Q: The target is an Hpt domain-containing protein from Neglectibacter.

Target sequence: MDLKSCYTAFGGDYEEVLGRLYSEKLVKKFLLKFLEDKSFEAMVQAWKEGNGEEAFRMAHTLKGVCQNLGIARLGASGAKLSDLFRGGTIPPESGAVIAAAEEEYAQTRQAIETYRAETENL

Starting binder: MSEEERLSDFREWLREWFEELKDEMKEQGYSIEDLERLLFDFLSKDDDFSEESEEFIAEILEKYQ

Structure prediction before any mutation:
């Protein structure tokens, strides 16, 4: 799996992020850093606790991270959740959006982990 | 402690990126103007862009030189 194929697997926009960073090596390093990001897990935890203000903060951070890394599919869900949680609210439809985002997050992590494992073993 | 620190979570995320990647950016020929544009682009999309964001950018640019 190469870096462009990794982006395809998680529904990302490789051309956008490459145009922003000018270097495939930098894109790789920033993308691997995403595996250390805690914002998704913190968002879900805040949502479970009914803490709409914290859920908003974490959704907003997730959106920003994904937009800057070209993680377009998950980033769209982050933007939607940021809008839903704005003002500290947790609307009833949030659960469905969270469930979809959990699948997208798992797909994103799996693609990046597979890419990392394949490049480290070579 | 977590609420005040969480207000700057994205800037701290960027700081970690910069510290890990600055040498690679220099090797790739990133000018100080390229870095400034990138940092501004990253931060200008956020609701928390502020005087602190401007000070953050200035700090990073000083370290890049």
């Amino acid at each position: 799996m190469d870096l462009k194929s990794c982006y395809t697997a998680f529904g990302g926009d490789y051309e956008e992020v490459l145009g922003r960073l000018y270097s495939e090596k930098l894109v790789k390093k920033f993308l691997l850093k995403f595996l250390e990001d805690k914002s998704f897990e913190a968002m879900v935890q805040a949502w479970k606790e009914g803490n709409g203000e914290e859920a908003f903060r974490m959704a907003h951070t997730l959106k920003g991270v994904c937009q800057n890394l070209g993680i377009a599919r998950l980033g769209a869900s982050g933007a939607k959740l940021s809008d839903l949680f704005r003002g500290g609210t947790i609307p009833p439809e949030s659960g469905a959006v969270i469930a979809a985002a959990e699948e997208e997050y798992a797909q994103t992590r799996q693609a990046i982990e597979t890419y990392r494992a394949e490049t480290e073993n070579l | 402690m977590s609420e005040e620190e969480r207000l700057s979570d994205f800037r701290e995320w960027l700081r970690e990126w910069f510290e890990e990647l600055k040498d690679e950016m220099k090797e790739q020929g990133y000018s100080i103007e390229d870095l400034e544009r990138l940092l501004f682009d990253f931060l200008s999309k956020d609701d928390d862009f502020s005087e602190e964001s401007e000070e953050f950018i200035a700090e990073i640019l000083e370290k890049y030189q």

A: All the structures and binding outcomes discussed here are computed, not measured.

Q: In the first trial, does W17I/L21I bind the target more tightly than the starting design?

A: No, it is predicted to bind about as tightly, so the start remains the current lead. Both edits are in the binder's first helix. Position 17 keeps target F30 and K33 but loses L69, while position 21 keeps target K29 and F30 but loses L26. Binder F42 gains contact with target F30, which may compensate.

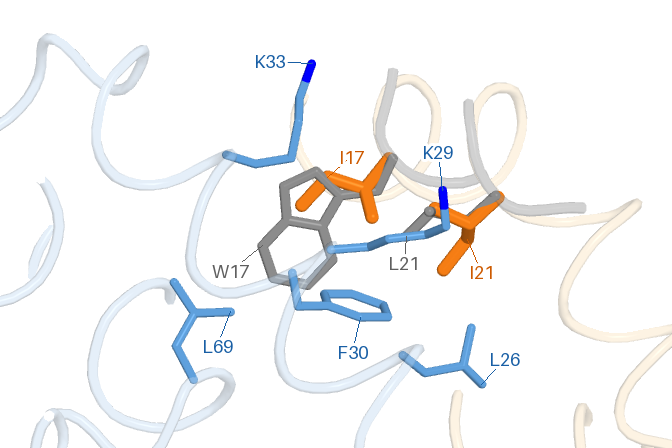
W17I/L21I beside target L26, K29, F30, K33 and L69, with old side chains gray, new ones orange and target residues blue. Throughout, dashed lines are the polar contacts of just the one model drawn; the description keeps to bonds found in a majority of the models.

Q: Is R6V/R37Q/D46E expected to increase affinity?

A: No change is expected. In the binder's loops, V6 trades a backbone hydrogen bond to target R57 for packing against F56 and H60, and E46 preserves the hydrogen bond to target H60. In the second helix, Q37 lets go of target Y22. The gains and losses may cancel.

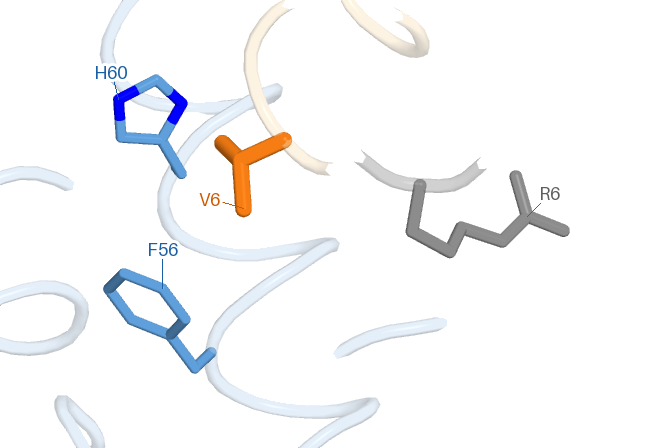
R6V near target F56 and H60, with the old binder laid onto the new pose.

Q: What would R6E/R37E do to target engagement?

A: Probably nothing, according to the prediction. Binder E6 lies against target F56 and H60 and forms a salt bridge with R86, while binder D46 gains one with target K63. However, the hydrogen bond to target R57 and position 37's contact with target Y22 are lost. New salt bridges need not bring a net benefit.

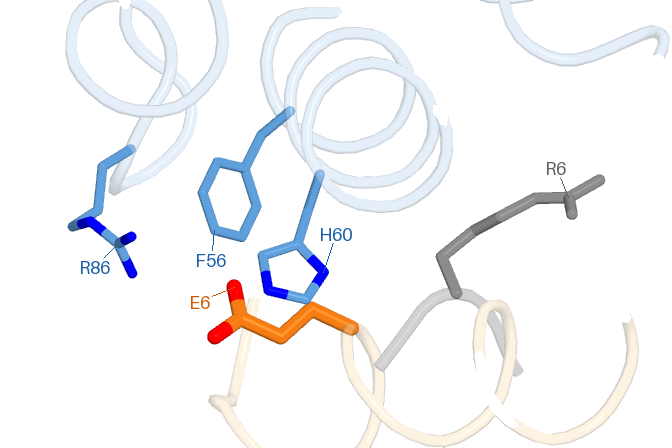
R6E near target F56, H60 and R86, with the old binder laid onto the new pose.

Q: Is the L7K/E24D/L38W version a better binder than the current lead?

A: No, they are predicted to be on par. Binder K7 has no lasting contact. The shorter D24 leaves target K25 and L26, moving its salt bridge to K29. The bulkier W38 keeps target R20 and L21 and adds F30, but binder F10 loses target V65.

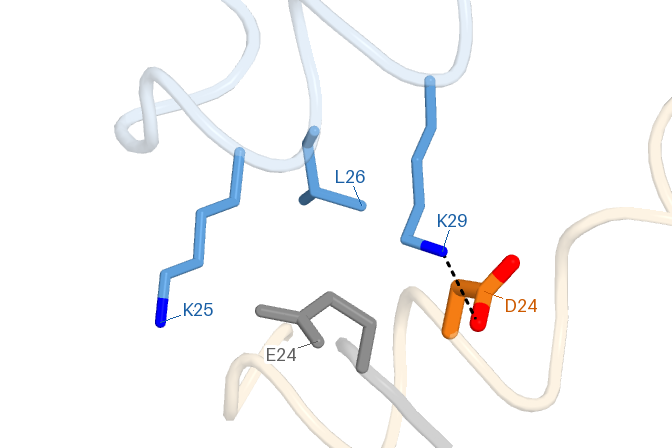
E24D beside target K25, L26 and K29.

Q: Any binding penalty from M25V/D41W?

A: Yes, a penalty is predicted. Binder M25, in the first helix, rests against target L26, and binder D41, in the second, only grazes target R20. The variant cannot be placed reliably on the target, so contacts cannot explain the loss. Valine's short, branched side chain may suit this helix poorly, but either edit could be responsible.

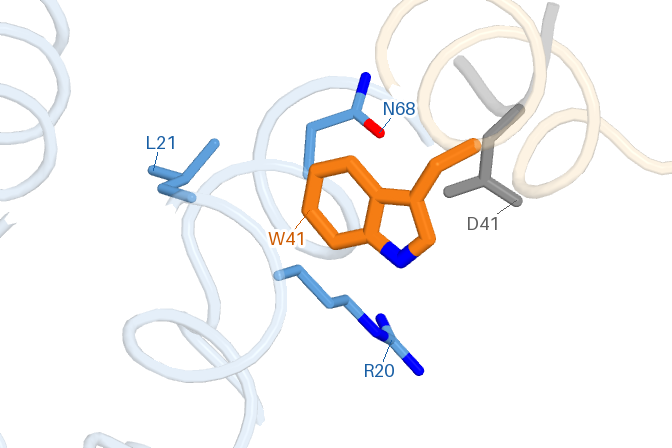
D41W with target R20, L21 and N68.

Q: Would E3Q/M25L be a step backward?

A: No, the prediction is more like standing still. Binder position 3 has no stable contact either way, and L25 retains target L26, suggesting that a similarly sized hydrophobic residue can replace methionine. Target F30 gains binder W13 and F42 as partners and loses binder L21. The starting design is still the current lead.

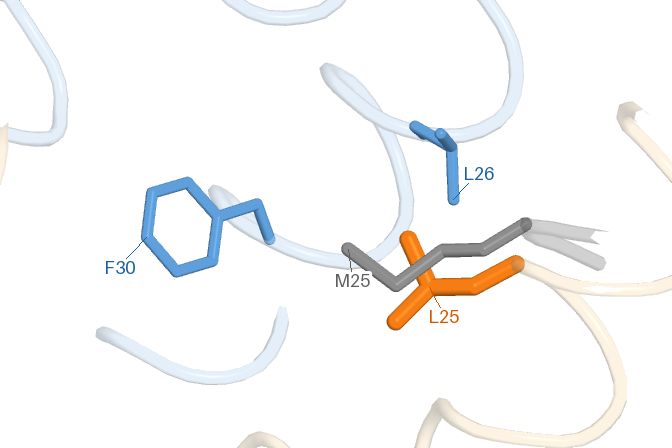
M25L beside target L26 and F30.

Q: Does L7N/F10L/W17M bind more tightly than the current lead?

A: Yes, it is predicted to bind more tightly, and all three edits carry forward. Binder N7 only brushes target H60. In the first helix, L10 keeps target G64 without V65, and M17 keeps target F30 and K33 without L69. Binder D46 gains a salt bridge to target K63, while binder L38 and F42 lose target R20. With packing mostly reduced, the contacts do not readily explain the gain, and no single edit can take credit.

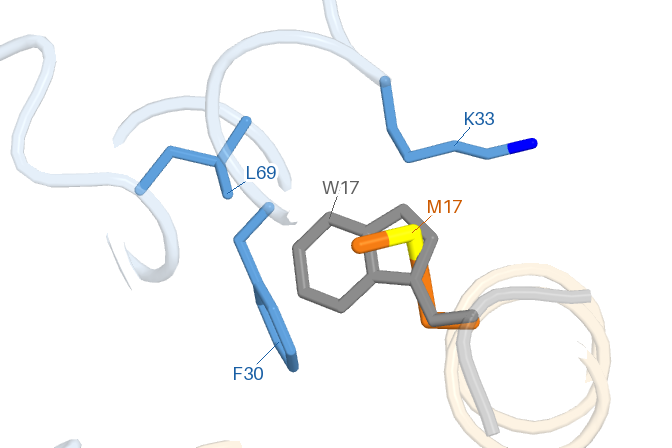
W17M beside target F30, K33 and L69.

Q: Is E24R/M25W expected to increase affinity?

A: No, a large decrease is expected, and no dependable bound structure emerges. In the current lead, binder E24 forms a salt bridge with target K25 and lies against K29, so arginine there could be repelled. Tryptophan might also crowd the spot where binder M25 meets target L26.

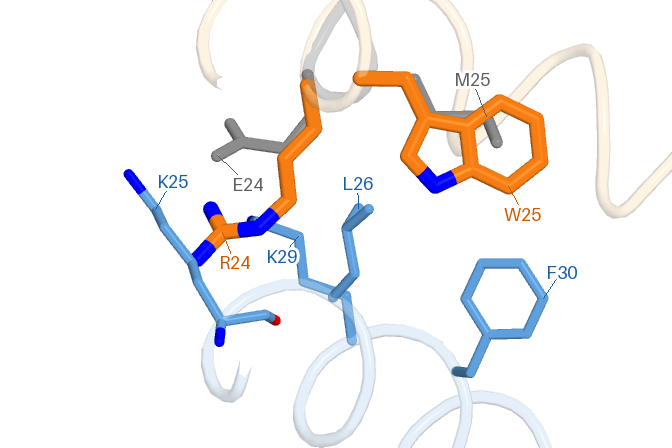
E24R/M25W near target K25, L26, K29 and F30, with the variant laid onto the earlier design's pose.

Q: What is the likely consequence of M1R/M17I for engagement?

A: No change is predicted, and the current lead stays. Binder R1 loses methionine's contact with target R57. I17 touches target F30 and K33 just as M17 does, suggesting that this patch accepts either medium-sized hydrophobic side chain.

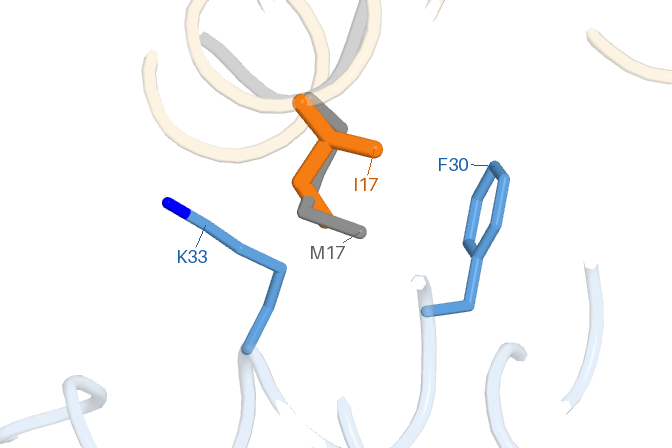
M17I beside target F30 and K33.

Q: Does E20A/L38H make a better binder than the current lead?

A: Yes, it is the better binder in the prediction, and both edits are kept. Binder A20 gives up a salt bridge with target K33 and sits against L26 and F30. Binder position 38 exchanges packing on target L21 for R20 and Y22, with histidine adding a hydrogen bond to the R20 backbone that leucine's side chain cannot make.

The binder also shifts, bringing its W13 against target F30, K33 and F34, while its M17 and L21 lose some earlier contacts. A small residue at 20 may let the helix settle closer, though the two edits are not tested separately.

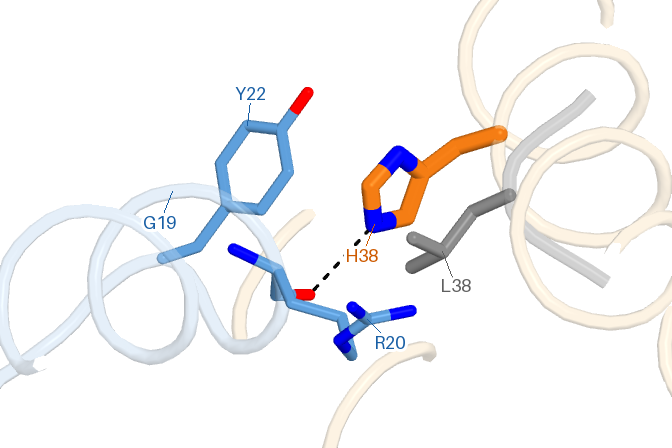
L38H near target G19, R20 and Y22, with the old binder laid onto the new pose.

Q: Does E5M/L10A/F42L carry a binding penalty?

A: Yes, the model gives it a penalty. Binder M5 makes no lasting contact. A10 loses target G64 and only skims T61, while L42 keeps target R20 but loses L21 and N68. Shrinking both hydrophobic side chains plausibly leaves the interface underfilled.

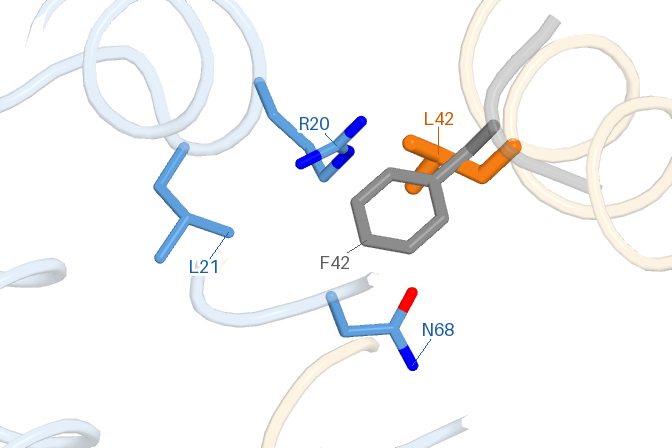
F42L beside target R20, L21 and N68.

Q: Would L21I/D46S set the binder back?

A: No, it is a predicted step forward and becomes the current lead. Binder I21 keeps the same partners, target L21 and Y22. Where binder D46 hardly reaches target H60, S46 hydrogen-bonds to target R20 and N68. Backbone hydrogen bonds also appear from binder F42 to target R20 and from binder D47 to target Q67, though some contacts around target R20, Y22 and S23 disappear. The new polar contacts may help, but serine's effect is not isolated.

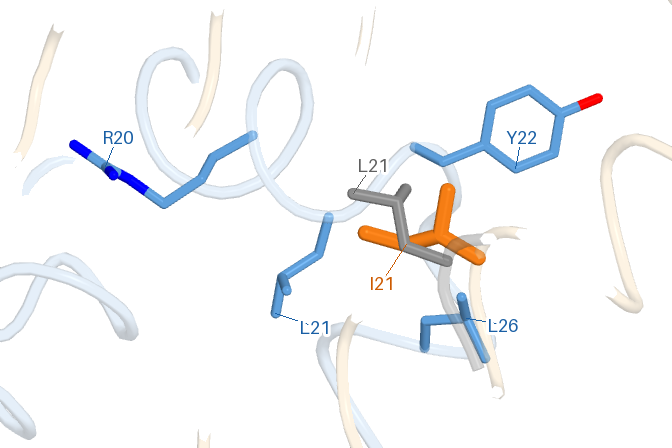
Binder L21I beside target R20, L21, Y22 and L26.

Q: Does Q28D/F56L bind more tightly than the current lead?

A: Yes, tighter binding is predicted, and both edits carry forward. At the end of the first helix, binder Q28 scarcely meets target Y22, whereas D28 hydrogen-bonds to it; a carboxylate is a good partner for a tyrosine hydroxyl. Binder position 56, in the third helix, has no stable target contact but could act through the fold. The gain comes despite binder S46 losing its bonds to target R20 and N68.

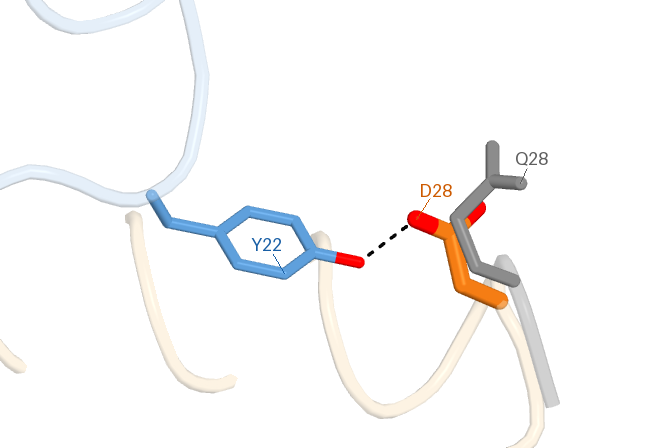
Q28D beside target Y22.

Q: Should F40L/S44K increase affinity?

A: No change is expected. Both positions are in the binder's second helix, and neither engages the target consistently before or after, which fits the outcome.

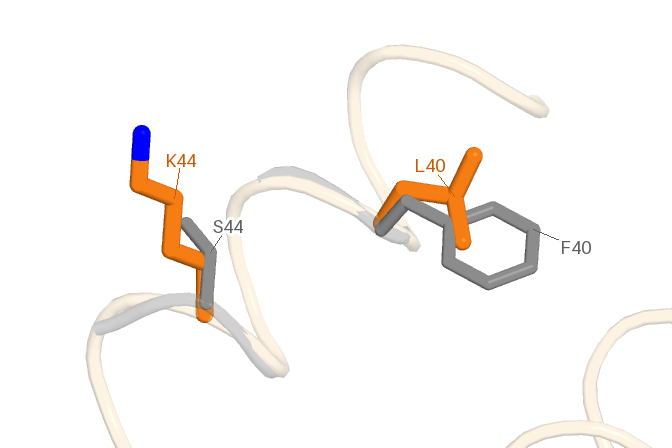
F40L/S44K, with no target residue close enough to be drawn.

Q: How would L14V/M25F affect engagement?

A: Much weaker engagement is predicted. Binder position 14 grazes target N68 either way, but position 25 moves from target Y22 to L26. The pose shifts, and although the binder's N-terminal loop gains contacts with target F56 and R57, its W13 loses target F30, K33 and F34. The bulky ring may force that shift, echoing the trial containing M25W, though neither trial isolates position 25.

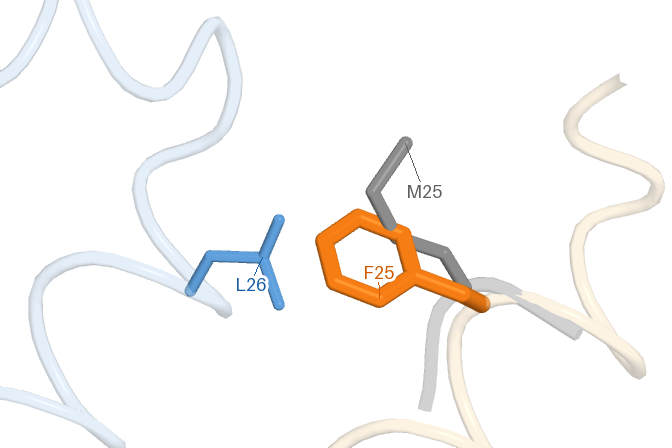
M25F near target L26, with the old binder laid onto the new pose.

Q: Is the D9I/L14T version a better binder than the current lead?

A: No, they are modelled as on par, so the edits are not kept. Binder I9 makes fuller contact with target T61, T14 still only grazes target N68, and binder F42 loses target L21. Tolerance of threonine, which is shaped like valine, hints that M25F drives the previous loss.

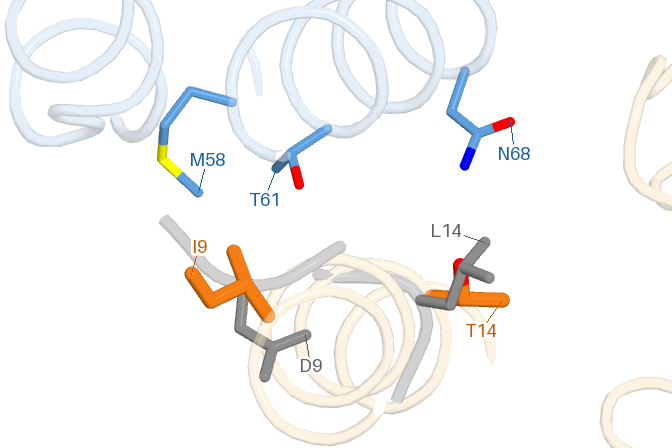
D9I/L14T with target M58, T61 and N68.

Q: Which design is best overall?

A: The one carrying L7N/F10L/W17M/E20A/L21I/Q28D/L38H/D46S/F56L. It is predicted to bind far better than the start, with a confidently modelled interface.

Final sequence: MSEEERNSDLREWLREMFEAIKDEMKEDGYSIEDLERHLFDFLSKSDDFSEESEELIAEILEKYQ

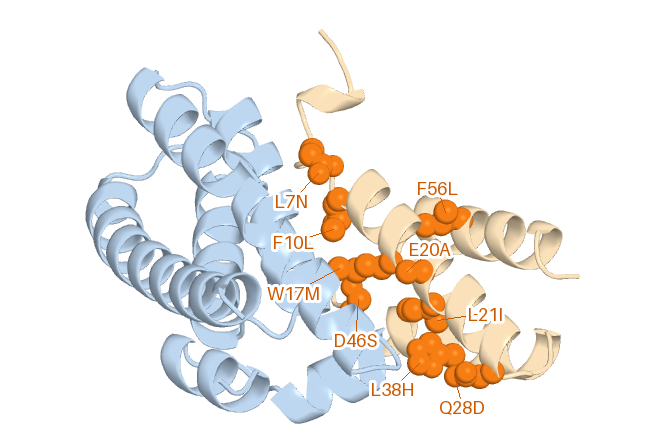
The final complex, with the target pale blue, the binder pale orange and side chains that differ from the start as orange spheres.

Q: What does this target want from a binder?

A: The predictions favor a hydrophobic face on the first helix. Binder W13 nestles among target F30, K33, F34, V65 and L69 and hydrogen-bonds to D37. Around it sit medium-sized side chains: L10 on target G64 and V65, M17 on target L21, F30, N68 and L69, and I21 and M25 on target Y22. A small A20 fits against target L26 and F30.

Polar contacts complete the interface. The binder's acidic E16 and E24 pair with target K33 and K25, and its D28 hydrogen-bonds to target Y22. Binder H38 and the aromatic F42 hold the region around target R20, while binder S46 and D47 bond to target Q67.

Because the edits come in groups, the cautions are inferences. The predictions favor methionine or leucine at binder position 25 over valine or aromatics, and argue against a positive charge at 24, tryptophan at 41, and shrinking 10 and 42 together.